Designing a nanobody against the peptide chaperone PqqD

The target is PqqD from an unclassified Caballeronia, a peptide chaperone in pyrroloquinoline quinone biosynthesis. The site is mostly helical, a hydrophobic patch bordered by charged side chains. Every structure and outcome here is a computed prediction, and none comes from an experiment.

Target sequence: MNIPMARARPRLRAPFRIEWDAYRRTVAIVHPLGRAELNRSAGEILSLCDGTRALDDIIDALEARFHATGLAADVSRFIDEARSRGWLD

Starting nanobody: QVQLVESGGGLVQPGGSLRLSCAASRSISDMDRVGWYRQAPGKERESVASHILWDLKYYADSVKGRFTISRDNAKNTVYLQMNSLKPEDTAVYYCTTFDWEKGEESWGQGTQVTVSS

The predicted pose of the binder on its target:
Amino acid sequence: MNIPMARARPRLRAPFRIEWDAYRRTVAIVHPLGRAELNRSAGEILSLCDGTRALDDIIDALEARFHATGLAADVSRFIDEARSRGWLD
Amino acid sequence: QVQLVESGGGLVQPGGSLRLSCAASRSISDMDRVGWYRQAPGKERESVASHILWDLKYYADSVKGRFTISRDNAKNTVYLQMNSLKPEDTAVYYCTTFDWEKGEESWGQGTQVTVSS
């Protein structure tokens, strides 16, 4: 039984979007009925969730972006939470 | 580097409670991870509880339902409430912070927790 393709590429669900405010240096996840402010790194994670990247590719991109290792567990936990909140497919 | 000072450890009987505190030398509100790890003698350090990213709370399976992490950003302090303690919770508990953008991972000196009858 091969089901791994069904969960391979996180994607932000419509109509959610990520809004960056360069002036205030803030980021939020936005829905027509409301918004919630995020930490900037969470916004970067969600901006990579466009349906084109597997989880491992998202983690690799973030580790390259931050010149860091050891992000995998935190990123994975965040993505699981975002799915449970209905932000990601 | 952030300086982190843990307190609140000690000797407690099985089933007892302790509350750990960690005072940070500067703001922790922008940290990508703030939390608690522990290390028992002869074992690898393990994650216990963390606030990660936005405000997600993570707990290791072995402590779920018994431990609660909280923080007071105005006081630059993070807490670990430990209830229903078991002998296997015996370890040195470390406070840690991680700022991804700066590449700064900081650790406290640790506080000993001993659960013994």

Residues are numbered sequentially along each chain, without an antibody numbering scheme. The starting design is the first lead, and each trial modifies the current lead and is compared with it.

Trial 1. Changing binder leucine 53, in CDR2, to aspartate is far inferior by the score. Leucine rests against the target's Ser41, Ile45 and Phe78, whereas the variant has no reliable pose. Burying a carboxylate on this largely nonpolar surface is probably costly.

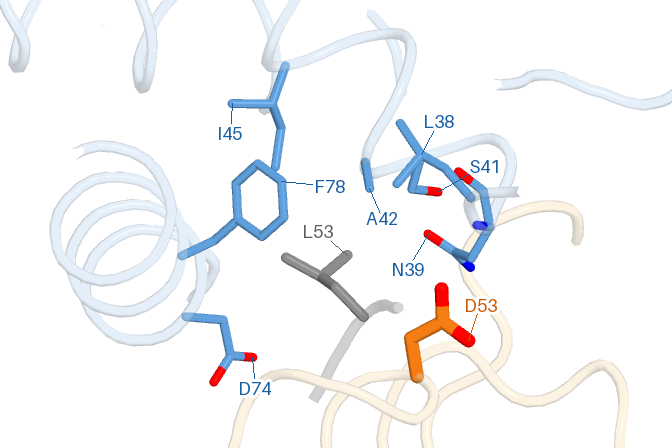
Leucine 53 to aspartate, overlaid on the lead's pose near target Ser41, Ile45 and Phe78, with the old side chain gray, the new one orange and the target blue. The close-ups each come from a single predicted structure, whose polar contacts are dashed; the text follows the consensus of the predictions, so the two can differ.

Trial 2. Substituting tryptophan 54 to proline in CDR2 and tryptophan 100 to asparagine in CDR3 gives a greatly inferior score. Trp54 lies on target Leu38, Arg85 and Trp87, while Trp100 covers Ser41, Ile45, Phe66, Leu71, Asp74 and Val75. With both rings gone, the binder cannot be placed with confidence. Either loss could be responsible.

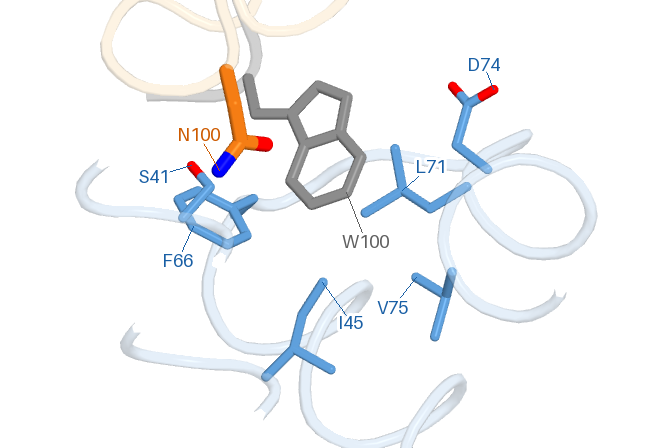
Tryptophan 100 to asparagine, overlaid on the lead's pose beside target Ile45, Phe66, Leu71 and Val75.

Trial 3. Leucine 56 to phenylalanine in CDR2, with glutamate 105 to arginine in CDR3, is superior by the score and becomes the current lead. Phe56 leans on target Glu81, as leucine did. Glu105 had no stable contact, but Arg105 hydrogen bonds to the backbone of target Thr69. Binder Leu53 also trades Ser41 for Ala42. The new bond may help, though so may the larger side chain at 56.

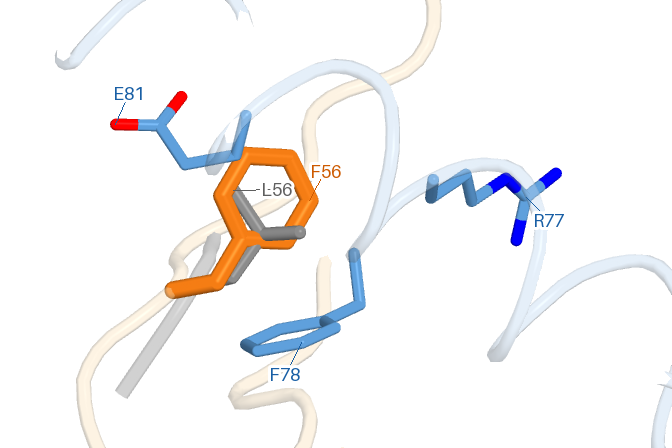
Leucine 56 to phenylalanine beside target Arg77, Phe78 and Glu81.

Trial 4. Aspartate 32 to glutamate in CDR1 and glutamate 101 to isoleucine in CDR3 together score as far inferior. Asp32 hydrogen bonds to target Asn39 and Ser41. Glu101 touches Phe66 and forms a salt bridge with Arg65, despite sitting near the like-charged Glu44. No dependable pose emerges. The longer acid may misalign the hydrogen bonds, and isoleucine cannot form the bridge.

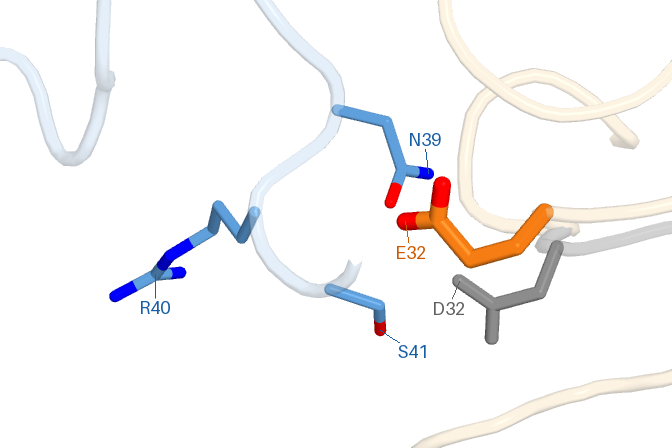
Aspartate 32 to glutamate, overlaid on the lead's pose near target Asn39, Arg40 and Ser41.

Trial 5. With aspartate 30 changed to phenylalanine in CDR1, the design is markedly inferior by the score. Both side chains only graze target Asn39, and binder Leu53 regains Ser41. These contacts do not explain the drop.

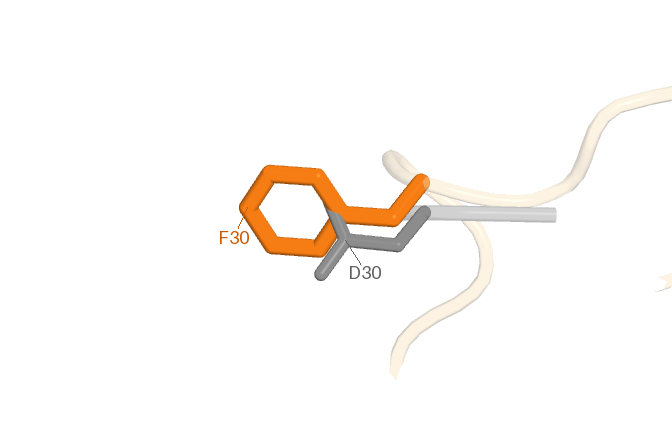
Aspartate 30 to phenylalanine, with no target residue near enough to draw.

Trial 6. Arginine 33 to glutamate in CDR1, paired with tyrosine 58 to glutamate in CDR2, proves far inferior by the score. In the lead, Arg33 forms a salt bridge with target Asp74 and Tyr58 lies against Arg77. The variant's placement is uncertain. Two new acids near Asp74 could repel it, although their effects are not separated here.

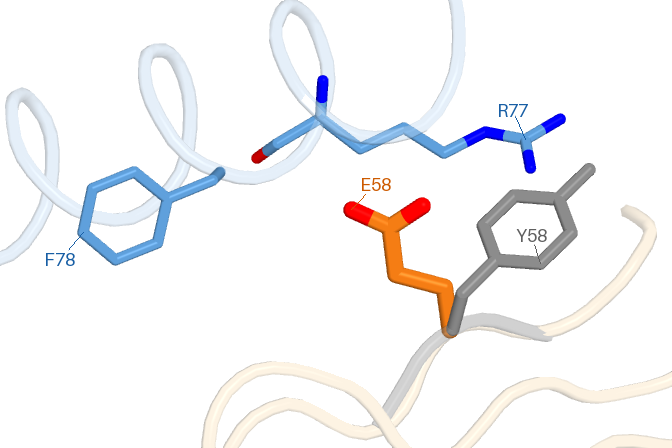
Tyrosine 58 to glutamate, overlaid on the lead's pose near target Arg77 and Phe78.

Trial 7. Arginine 33 to lysine and tryptophan 54 to arginine yield a superior score, and both are carried forward. Lys33 keeps the salt bridge to target Asp74 and also packs against it, though near the positive Arg77. Trp54, by now resting on Glu37, Leu38 and Asn39, gives way to an arginine touching Asn39. Binder Leu53 recovers Ser41, while Trp100 loses Asp74. Arginine may suit this polar edge, but neither substitution can take the credit alone.

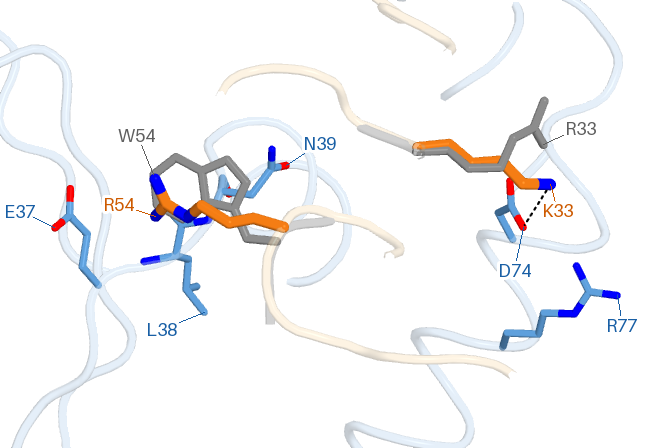
Tryptophan 54 to arginine and arginine 33 to lysine, with target Glu37, Asn39, Asp74 and Arg77.

Trial 8. Leucine 53 to glutamate plus glutamate 101 to aspartate is inferior by a wide margin in score. Leu53 sits against target Asn39, Ser41, Ala42 and Phe78, and Glu101 pairs with Arg65, but the variant finds no convincing pose. As in trial 1, an acid at 53 is a likely culprit. The shorter Asp101 might also fall short of its partner.

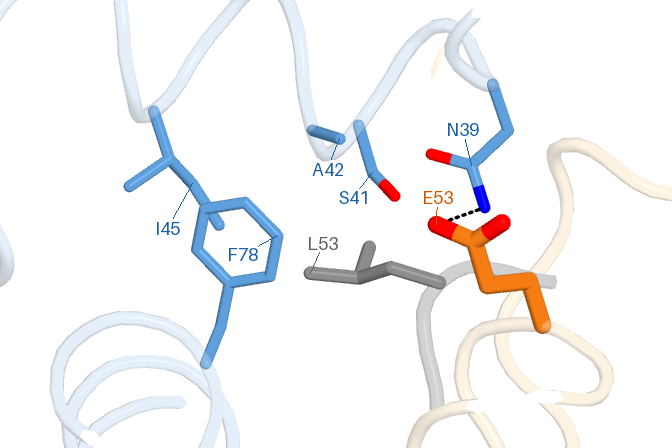
Leucine 53 to glutamate among target Asn39, Ser41, Ala42, Ile45 and Phe78.

Trial 9. Tyrosine 58 to glutamate, on its own, is far inferior by the score. The ring's contact with target Arg77 disappears, and the new acid lands near Asp74 without pairing with the arginine. Binder Lys33 is no longer close to Arg77, and Leu53 loses Ala42. Lost packing and charge repulsion probably both contribute.

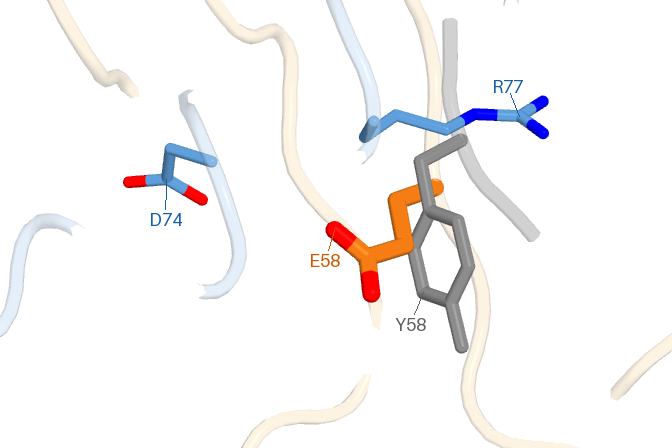
Tyrosine 58 to glutamate beside target Asp74 and Arg77.

Trial 10. Changing phenylalanine 56 to tyrosine and CDR3 phenylalanine 98 to asparagine leaves the score inferior. In the current lead, Phe56 reaches target Phe78, Glu81, Arg85 and Trp87, whereas Tyr56 meets only Arg77 and Glu81. Asn98 gives up the contact with Leu71. Binder Trp100 regains Asp74 and Leu53 loses Ala42. Both substitutions shed hydrophobic contact, which may account for the decline.

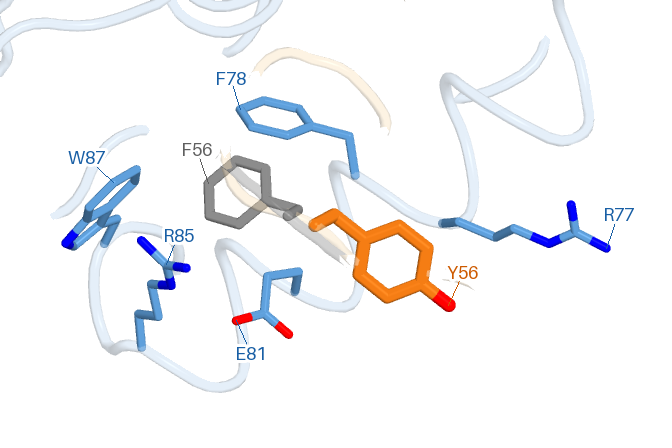
Phenylalanine 56 to tyrosine near target Arg77, Phe78, Glu81, Arg85 and Trp87.

Trial 11. Leucine 53 to phenylalanine is superior by the score, making this the current lead. The ring keeps leucine's contacts with target Asn39, Ser41, Ala42 and Phe78, and adds Ile45 and Asp74. A larger nonpolar side chain seems to fill this space more completely, consistent with the poor showing of both acids.

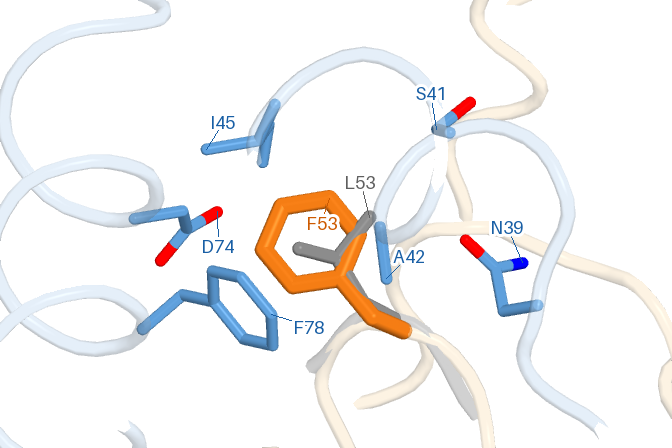
Leucine 53 to phenylalanine among target Asn39, Ser41, Ala42, Ile45, Asp74 and Phe78.

Trial 12. When arginine 54 is changed to isoleucine, the score is greatly inferior. In this lead, Arg54 touches target Asn39 and hydrogen bonds to the backbone of Glu37. Isoleucine contacts Leu38 and Asn39 but cannot donate that bond, and binder Phe53 loses Asp74. This edge may prefer a long side chain with a hydrogen bond donor, something arginine and the original tryptophan share.

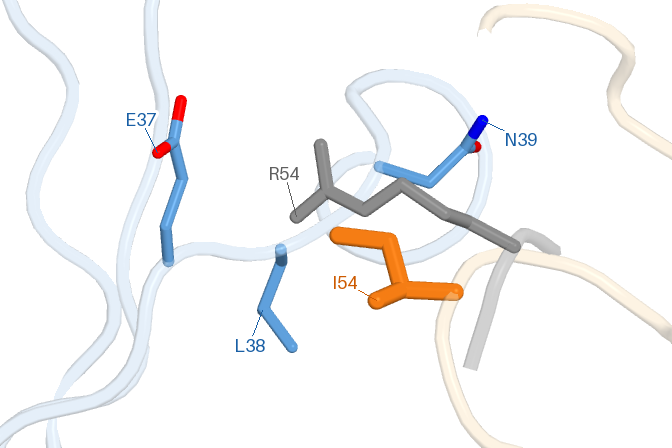
Arginine 54 to isoleucine beside target Glu37, Leu38 and Asn39.

Trial 13. Lysine 33 to aspartate scores as far inferior. It replaces the salt bridge partner of target Asp74 with a like charge, and no trustworthy pose remains. Since lysine and arginine both serve here, positive charge appears to matter, even with target Arg77 nearby.

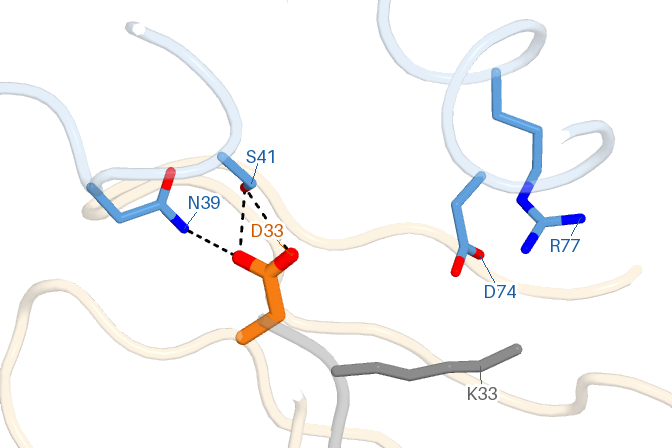
Lysine 33 to aspartate near target Asp74 and Arg77.

Trial 14. Aspartate 30 to lysine, combined with phenylalanine 56 to leucine, is inferior by the score. Position 30 still only brushes target Asn39. Leu56 retains Phe78 and Glu81 and adds Arg77, but misses Arg85 and Trp87. Binder Arg54 loses its bond to Glu37, and Glu101 is no longer near Glu44. The smaller reach at 56 is a plausible cause, though Lys30 may share the blame.

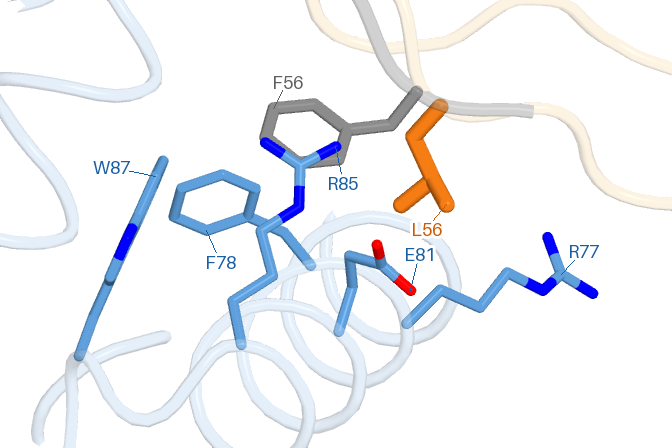
Phenylalanine 56 to leucine near target Arg77, Phe78, Glu81, Arg85 and Trp87.

Trial 15. Phenylalanine 56 to proline and tryptophan 100 to serine produce a vastly inferior score. One ring spans target Phe78 to Trp87, and the other covers Ser41, Ile45, Phe66, Leu71 and Val75. Without them the pose is unresolved, presumably because such small replacements cannot cover either surface.

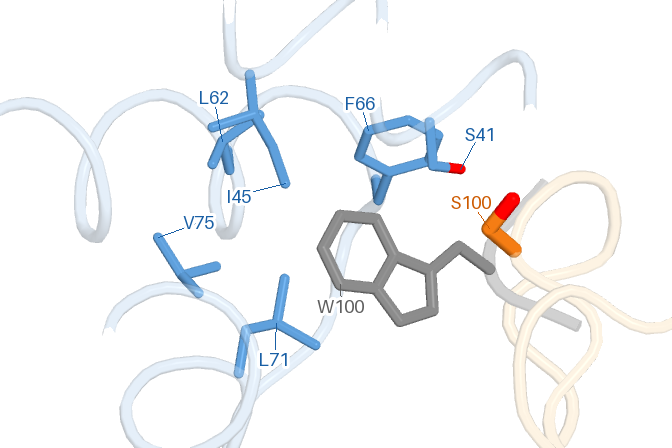
Tryptophan 100 to serine, overlaid on the lead's pose beside target Ile45, Phe66, Leu71 and Val75.

Trial 16. Aspartate 30 to glutamate is about level by the score, so the lead keeps aspartate. Either acid makes only glancing contact with target Asn39. Keeping the charge seems harmless, though the contacts do not show why phenylalanine fares so differently.

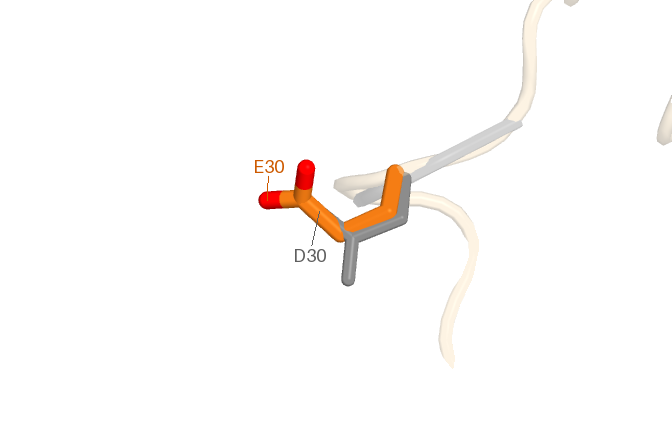
Aspartate 30 to glutamate, with no target residue within drawing range.

Trial 17. Substituting lysine 33 to asparagine and tyrosine 58 to tryptophan makes the design far inferior by the score. In the lead, Lys33 pairs with target Asp74, while Tyr58 both packs against and hydrogen bonds to Arg77. The variant has no well-defined pose. Asparagine cannot form the salt bridge, and tryptophan is bulkier and lacks the hydroxyl, so either could be at fault.

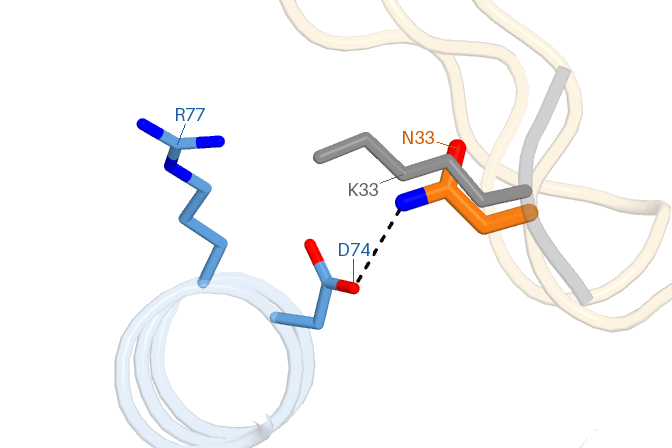
Lysine 33 to asparagine beside target Asp74 and Arg77.

Trial 18. Isoleucine 52 to arginine and phenylalanine 56 to asparagine, both in CDR2, come out far inferior by the score. Ile52 sits against target Asp74 and Arg77, and Phe56 against Phe78, Glu81, Arg85 and Trp87. The modelled placement becomes unreliable. Arginine may crowd and repel Arg77, while asparagine offers little nonpolar surface.

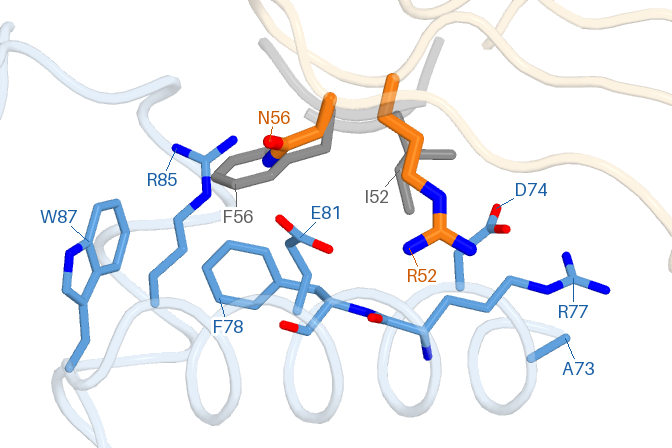
Isoleucine 52 to arginine and phenylalanine 56 to asparagine, overlaid on the lead's pose near target Asp74, Arg77, Phe78 and Trp87.

The best design overall is the lead from trial 11, which carries Lys33, Phe53, Arg54, Phe56 and Arg105. It is far superior to the start by the score, and its interface is predicted with confidence.

Final nanobody: QVQLVESGGGLVQPGGSLRLSCAASRSISDMDKVGWYRQAPGKERESVASHIFRDFKYYADSVKGRFTISRDNAKNTVYLQMNSLKPEDTAVYYCTTFDWEKGERSWGQGTQVTVSS

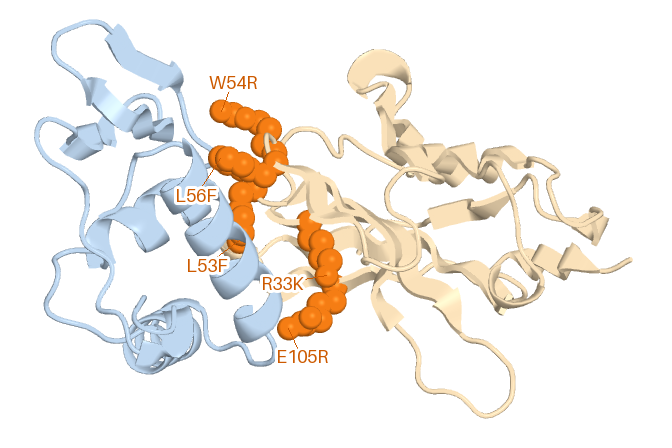
The final complex, with the target pale blue, the binder pale orange and the changed side chains as orange spheres.

For this target, the predictions favor an aromatic core. Binder Phe53 fills the space by target Ile45 and Phe78, Phe56 extends toward Trp87, and Trp100 covers Ile45, Phe66, Leu71 and Val75, with Phe98 also on Leu71. Of these, only position 53 is tested alone.

Around that core, they favor a positive side chain at binder position 33 for target Asp74, tyrosine at 58 against Arg77, and arginine at 54 for the Glu37 backbone. The best design also has Asp32 bonding to Asn39 and Ser41, Ile52 against Asp74 and Arg77, Glu101 pairing with Arg65, and Arg105 reaching the Thr69 backbone, though their individual contributions are untested. The predictions argue against acids at binder positions 33, 53 and 58, isoleucine at 54, phenylalanine at 30, and trading the core rings for small or polar side chains.